Designing a minibinder against a DUF1428 domain-containing protein

The target is a DUF1428 domain-containing protein from Sphingomonadales.

Target sequence: MSYIDGFVVPVPKGNKERYQELAARAAPIFLEHGALRMVECWGNDVPVGKVNDFRTSVIAEEGEDVVFSWIEWPDKATRDAGQEKVMNDPRMQEDGEPPFSGARMIYGGFDVMLDQKA

Starting binder: GKPVSPFGDVAAAMIVHMVREKFTDGDPEEVLEYIAEHYNKKVMENLLEFIKENRDFMRAQGFSDEDIDELIRLLEEKLQ

This is the structural model for those sequences.
Amino acid sequence: MSYIDGFVVPVPKGNKERYQELAARAAPIFLEHGALRMVECWGNDVPVGKVNDFRTSVIAEEGEDVVFSWIEWPDKATRDAGQEKVMNDPRMQEDGEPPFSGARMIYGGFDVMLDQKA
Amino acid sequence: GKPVSPFGDVAAAMIVHMVREKFTDGDPEEVLEYIAEHYNKKVMENLLEFIKENRDFMRAQGFSDEDIDELIRLLEEKLQ
């Protein structure tokens, strides 16, 4: 059964290209260390929830959109080992201002309960 | 912080979450020992700065102020 790292990130609208460029630099590093797939999605049609929604989950501010993304791994053991190697990879340690604040980002690891394909 | 990686704070937050999951009592010496075994000096430097600047986050993960202070001290000692 595969394993998923999931992310929701509030990103200033003006930083969309910078966010995509950062993700594009990160993706090959994750894939080299055992990830099967990285998908990054810029919010397009994010409804306002009665109780909660994607925006409120990350305390999104005026002028921010929401990114929904995930990394697929073969299993949790591969994810745990791979994440460690990614964090130690010098390419992840290049200087630069982040296009978003990590303080409001949320993330977690998820066991896949159902994986159906067309 | 100063030499800022765009991944640095995200990575630090993930490490903190993972060590908290692994060491439920949060013993700072066990946490330091694990971090030093698994992460290089640059990662540890970024983590130290993150912890110093984000005590509220550390408390939210379940670390007491005493444990946070001891972890900072141990990291500083390790990185000398």

Every structure and binding outcome here comes from computed prediction, not measurement.

1. Which tag fits predicted binding after mutating binder tyrosine 39 and asparagine 40 to arginine: better, worse or tie? Result: Far worse, so the starting binder remains the parent sequence, the best design so far. Its Tyr39 rests against target Glu84 and Met87, and its Asn40 hydrogen-bonds with target Asn88. The variant cannot be placed reliably on the target, so its contacts offer no explanation.

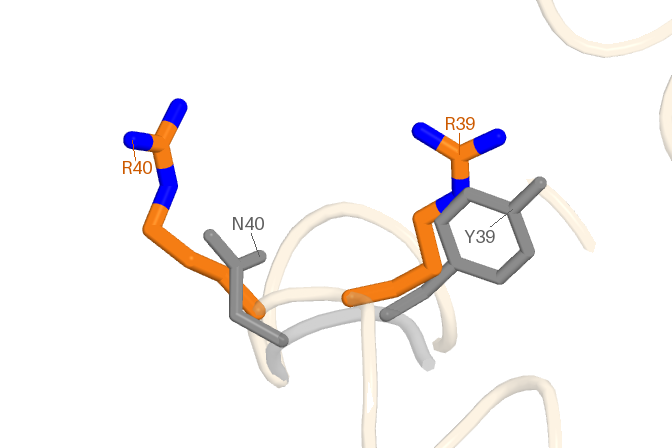
Tyrosine 39 and asparagine 40 to arginine, with the old binder overlaid on the new pose, old side chains gray and new ones orange; target residues, blue in other close-ups, are too distant to draw. Only one of the repeated predictions is pictured each time, with dashes for its possible hydrogen bonds; the text goes by what most predictions agree on, which may be fewer bonds.

2. Does mutating binder proline 6 to glutamate and methionine 18 to arginine cost any predicted binding? Result: No, it gains, and both mutations enter the parent sequence. Met18 has no stable contact, whereas Arg18 forms a salt bridge with target Asp80 and hydrogen-bonds to Gln83. Binder Glu6 pairs with target Arg25 and adds backbone hydrogen bonds to Glu94 and Gly96. Together these gains apparently outweigh the nearby like charges of target Arg79 and Glu94.

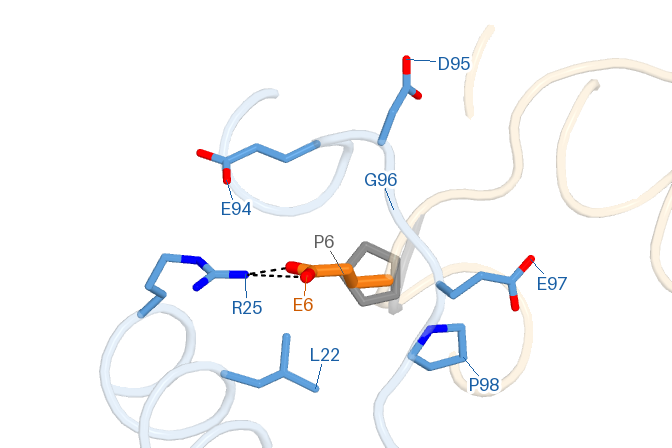
Proline 6 to glutamate, with target Leu22, Arg25, Glu94 and Gly96.

3. Is mutating tyrosine 39 to aspartate and asparagine 40 to glutamine likely to make the binder stickier? Result: No, it is predicted to be far less sticky, and the parent sequence stays. No trustworthy pose emerges. Replacing a ring with a negative charge near target Glu84 could be unfavorable, but that is conjecture.

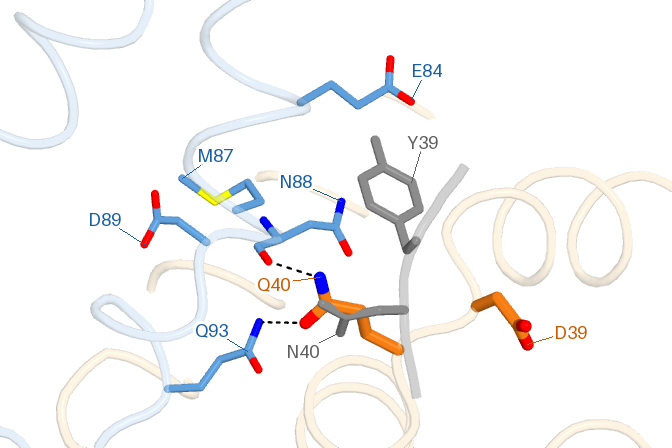
Tyrosine 39 to aspartate and asparagine 40 to glutamine, with target Glu84, Met87 and Asn88.

4. Is the predicted effect on affinity of binder tyrosine 39 to methionine and asparagine 40 to arginine positive, negative or null? Result: Strongly negative, so neither is kept. Arg40 preserves the hydrogen bonds with target Asn88 and Gln93, but Met39 only grazes target Glu84, Met87 and Asn88. The missing ring is therefore the likelier cause.

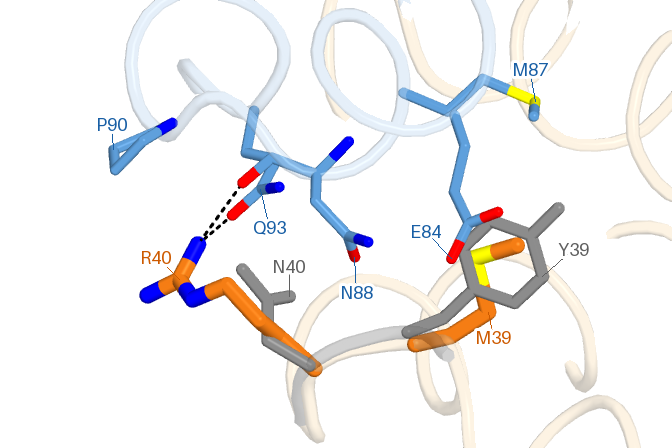
Tyrosine 39 to methionine and asparagine 40 to arginine, with target Glu84, Met87, Asn88 and Gln93.

5. Would you keep or drop a binder with methionine 14 to valine and histidine 38 to glutamine? Result: Drop it; predicted binding suffers. The shorter Val14 still meets target Met87 and Tyr107 but no longer reaches target Phe7. Binder Gln38 lacks histidine's hydrogen bond to target Glu84. Either loss could matter, and new contacts elsewhere do not compensate.

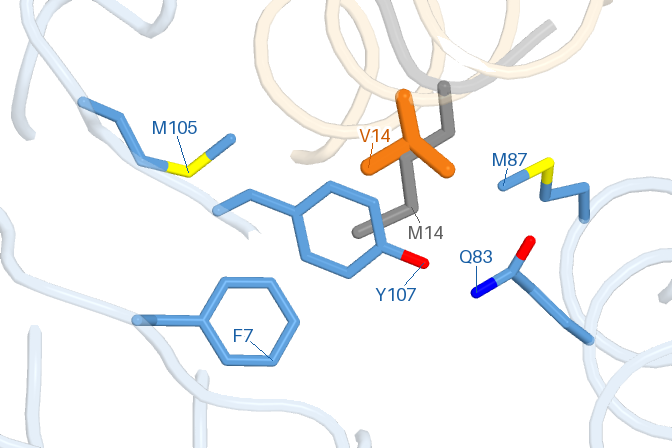
Methionine 14 to valine, with target Phe7, Gln83, Met87 and Tyr107.

6. Is predicted binding better, worse or tied with binder phenylalanine 7 to tryptophan and tyrosine 39 to leucine? Result: Far worse, so the parent sequence stands. Trp7 retains the contacts with target Leu22, Ala26 and Met92. Binder Leu39, however, loses the packing against target Glu84 and Met87, suggesting that a hydrophobic side chain alone cannot replace the flat ring.

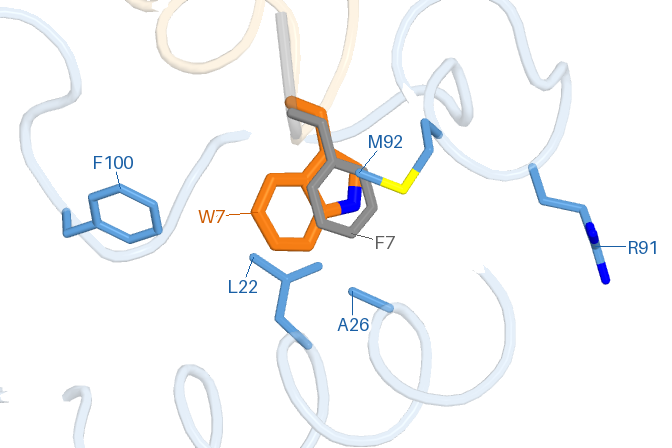
Phenylalanine 7 to tryptophan, with target Leu22, Ala26 and Met92.

7. Does mutating binder serine 5 to asparagine and glutamate 6 to valine cost us anything? Result: No, predicted binding improves, and this becomes the parent sequence. Where Ser5 simply leans on target Gln93, Asn5 hydrogen-bonds to it and to the backbone of Met92 and Glu94. Binder Val6 keeps its backbone bonds and gives up the salt bridge with target Arg25, but also removes a like charge beside Glu94. Either mutation may improve the fit to this acidic loop.

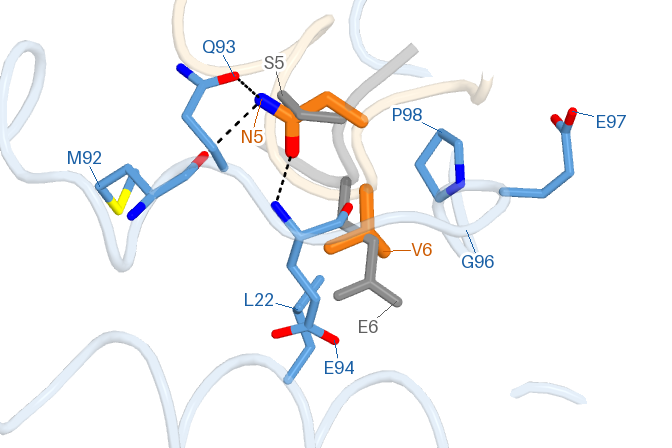
Serine 5 to asparagine and glutamate 6 to valine, with target Leu22, Met92, Gln93 and Glu94.

8. Are alanine 11 to leucine and tyrosine 39 to phenylalanine likely to make the binder stickier? Result: No, predicted binding is about unchanged, and neither is adopted. Leu11 adds a contact with target Met92, while binder Arg18 loses its salt bridge but regains a hydrogen bond. Phe39 lies against target Met87 as tyrosine does, suggesting that the ring matters more than its hydroxyl.

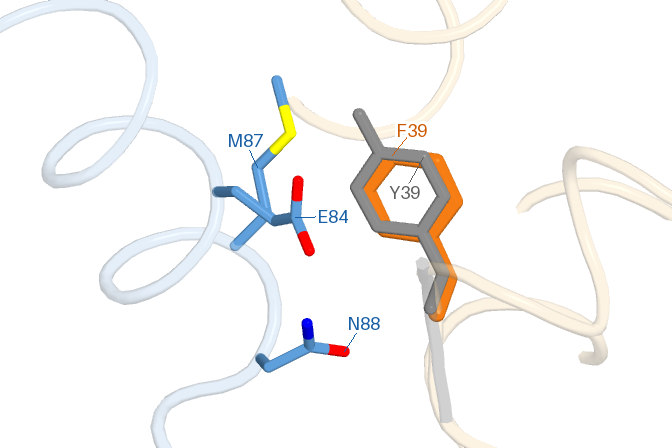
Tyrosine 39 to phenylalanine, with target Glu84, Met87 and Asn88.

9. Is the effect of binder proline 3 to tyrosine, asparagine 5 to arginine and valine 6 to methionine on modelled affinity positive, negative or null? Result: Negative, leaving the parent sequence unchanged. The binder shifts, position 3 moves from target Asp95 to Glu97, and positions 5 and 6 lose their hold on the target loop. The larger side chains may not fit the earlier hydrogen-bonded arrangement.

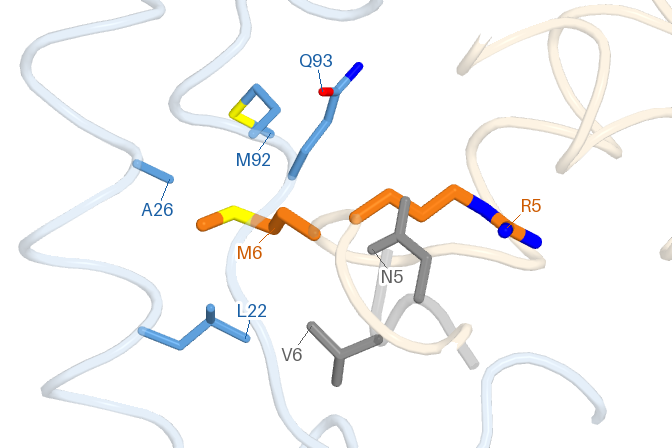
Asparagine 5 to arginine and valine 6 to methionine, with the old binder overlaid on the new pose beside target Leu22, Ala26, Met92 and Gln93.

10. Would you keep or drop binder lysine 42 to asparagine with asparagine 54 to tryptophan? Result: Drop them; predicted binding weakens. The long Lys42 lies against target Gln93, which Asn42 hardly reaches, and binder Trp54 finds no lasting partner. The pose moves, and binder Asn5 loses its bonds to target Met92 and Gln93. Lysine may help hold the alignment.

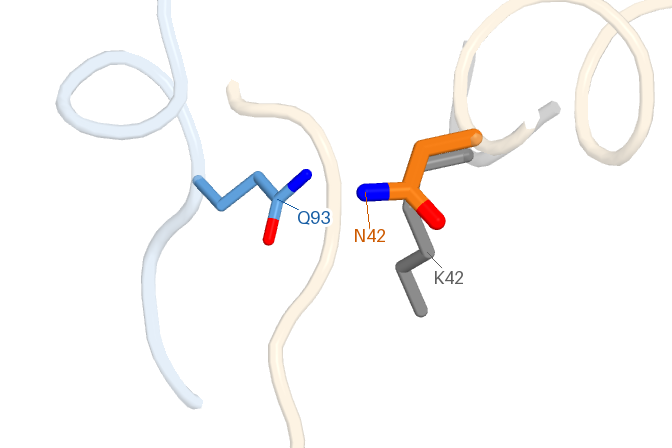
Lysine 42 to asparagine, with target Gln93.

11. How would you tag binder valine 6 to alanine with tyrosine 39 to leucine: better, worse or tie? Result: Far worse in predicted binding, so both are discarded. Ala6 keeps its backbone bonds but loses packing against target Leu22, Glu94 and Gly96. Binder Leu39 only brushes target Met87 and Asn88, much as in step 6. Both losses may contribute.

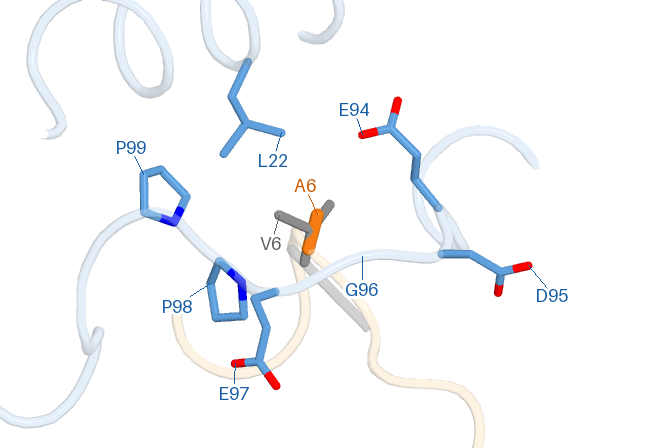
Valine 6 to alanine, with target Leu22, Glu94 and Gly96.

12. Does mutating binder valine 10 to phenylalanine and isoleucine 15 to leucine cost any binding? Result: No cost; predicted binding holds about level, and the parent sequence stays. Phe10 keeps target Met105 and trades Phe100 for target Phe7, Phe30 and Met92, while binder Leu15 scarcely meets target Met87. The contacts do not explain why the wider packing brings no gain.

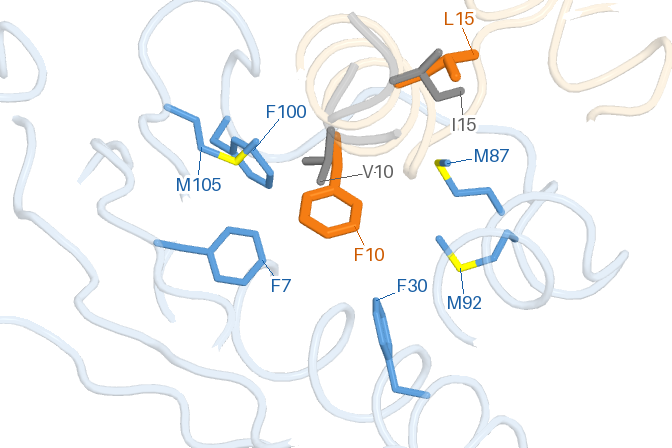
Valine 10 to phenylalanine and isoleucine 15 to leucine, with target Phe7, Phe30, Met87, Met92 and Met105.

13. Are valine 4 to phenylalanine and lysine 42 to serine likely to make the binder stickier? Result: No, it is predicted to be less sticky, and neither carries forward. Phe4 spreads along the target loop, but its backbone bond moves from Gly96 to Glu94, and binder Asn5 loses its hydrogen bonds. Ser42 nearly loses touch with target Gln93. As in step 10, a shorter residue 42 accompanies a shifted pose, though neither step isolates it.

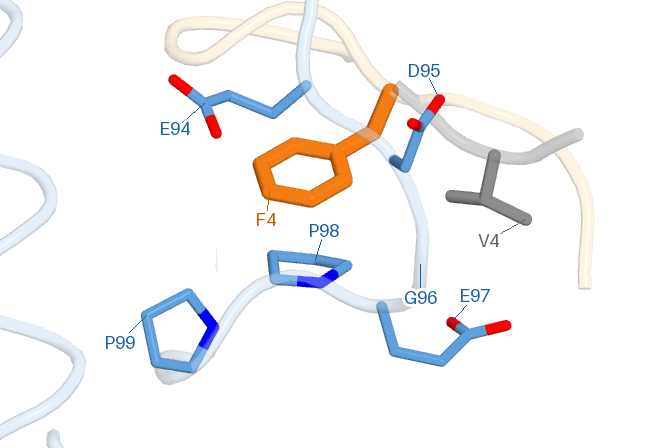
Valine 4 to phenylalanine, with target Glu94 through Pro99.

14. Is the predicted effect on affinity of binder aspartate 9 to glutamate, valine 10 to phenylalanine and alanine 13 to valine positive, negative or null? Result: Positive, and all three join the parent sequence. The longer Glu9 reaches target Pro98 and hydrogen-bonds to the Gly102 backbone. Val13 settles against target Gly102 and Met105, which alanine only skims. Binder Phe10 repeats its contacts from the tie in step 12, so the gain plausibly involves Glu9, Val13 or their combination with it.

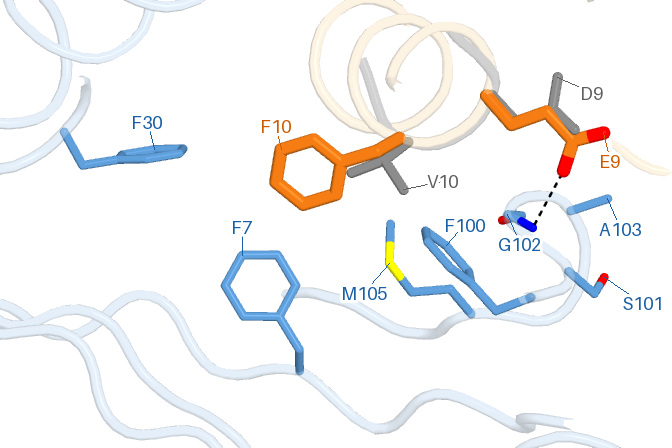
Aspartate 9 to glutamate and valine 10 to phenylalanine, with target Phe7, Phe30, Gly102 and Met105.

15. Would you keep or drop a binder with valine 4 to proline, asparagine 5 to serine and valine 6 to proline? Result: Drop it; predicted binding suffers badly. Proline has no backbone amide hydrogen to donate, which may explain why position 6 loses its bonds with target Glu94 and Gly96. Binder Ser5 still bonds to target Glu94 but lets go of Met92 and Gln93.

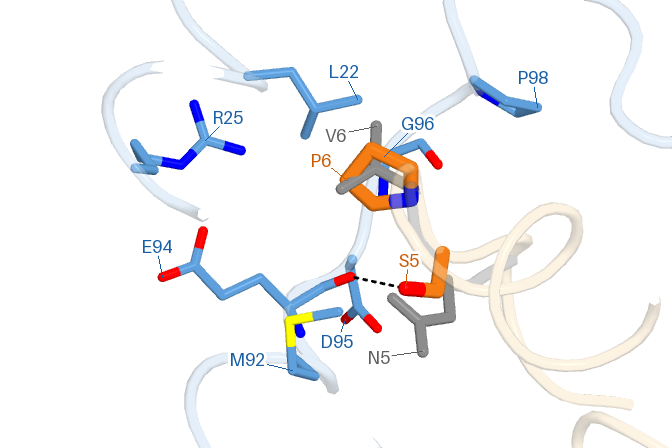
Asparagine 5 to serine and valine 6 to proline, with target Leu22, Met92, Glu94 and Gly96.

16. Is predicted binding better, worse or tied with binder asparagine 5 to tryptophan, histidine 38 to phenylalanine and tyrosine 39 to glutamine? Result: Far worse, so the parent sequence stands. Trp5 forfeits hydrogen bonds with target Gln93 and Glu94, Phe38 forfeits those with target Glu84 and Asn88, and binder Gln39 makes no persistent contact. The loss cannot be assigned to one mutation.

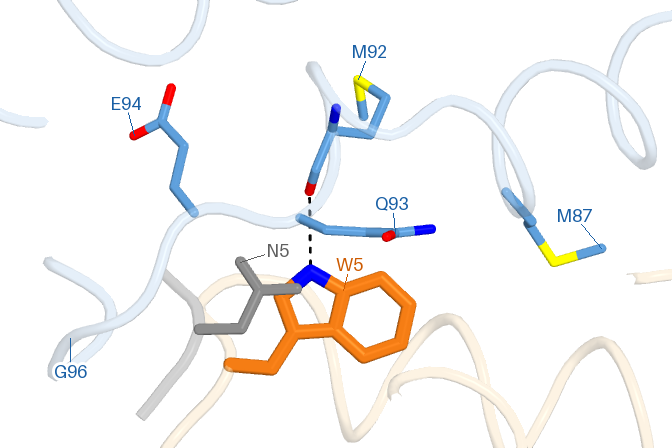
Asparagine 5 to tryptophan, with target Met92, Gln93 and Glu94.

The best design overall comes from step 14 and is predicted to bind far better than the starting binder, with a confidently modelled interface. Its new residues are Asn5, Val6, Glu9, Phe10, Val13 and Arg18.

Final binder: GKPVNVFGEFAAVMIVHRVREKFTDGDPEEVLEYIAEHYNKKVMENLLEFIKENRDFMRAQGFSDEDIDELIRLLEEKLQ

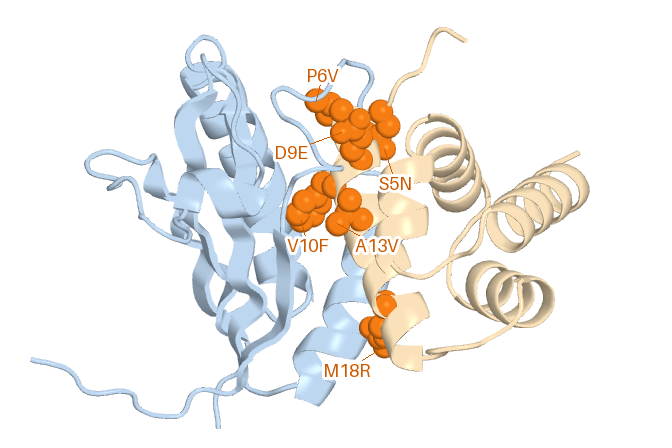
The final complex, with the target pale blue, the binder pale orange and side chains that differ from the start shown as orange spheres.

The predictions favor a binder whose residues 4 to 6 hydrogen-bond along the target loop from Met92 to Gly96, with valines at 4 and 6 flanking a compact, polar Asn5. In the binder's first helix they favor hydrophobic side chains: Phe7 against target Leu22, Ala26 and Met92, and Phe10, Val13 and Met14 across target Phe7, Phe30, Met105 and Tyr107. Polar contacts border this patch, with binder Glu9 reaching target Gly102 and binder Arg18 pairing with target Asp80. Further along the binder, they favor an aromatic ring at 39 against target Met87, hydrogen-bonding residues at 38 and 40 for target Glu84 and Asn88, and a long Lys42 beside target Gln93.

Because mutations always come in groups here, each preference is an inference. The most consistent warning is against losing the ring at binder position 39, since every such variant is predicted to bind far worse. The predictions also disfavor variants that shorten residue 14 or 42, or put bulky side chains or a pair of prolines into positions 4 to 6.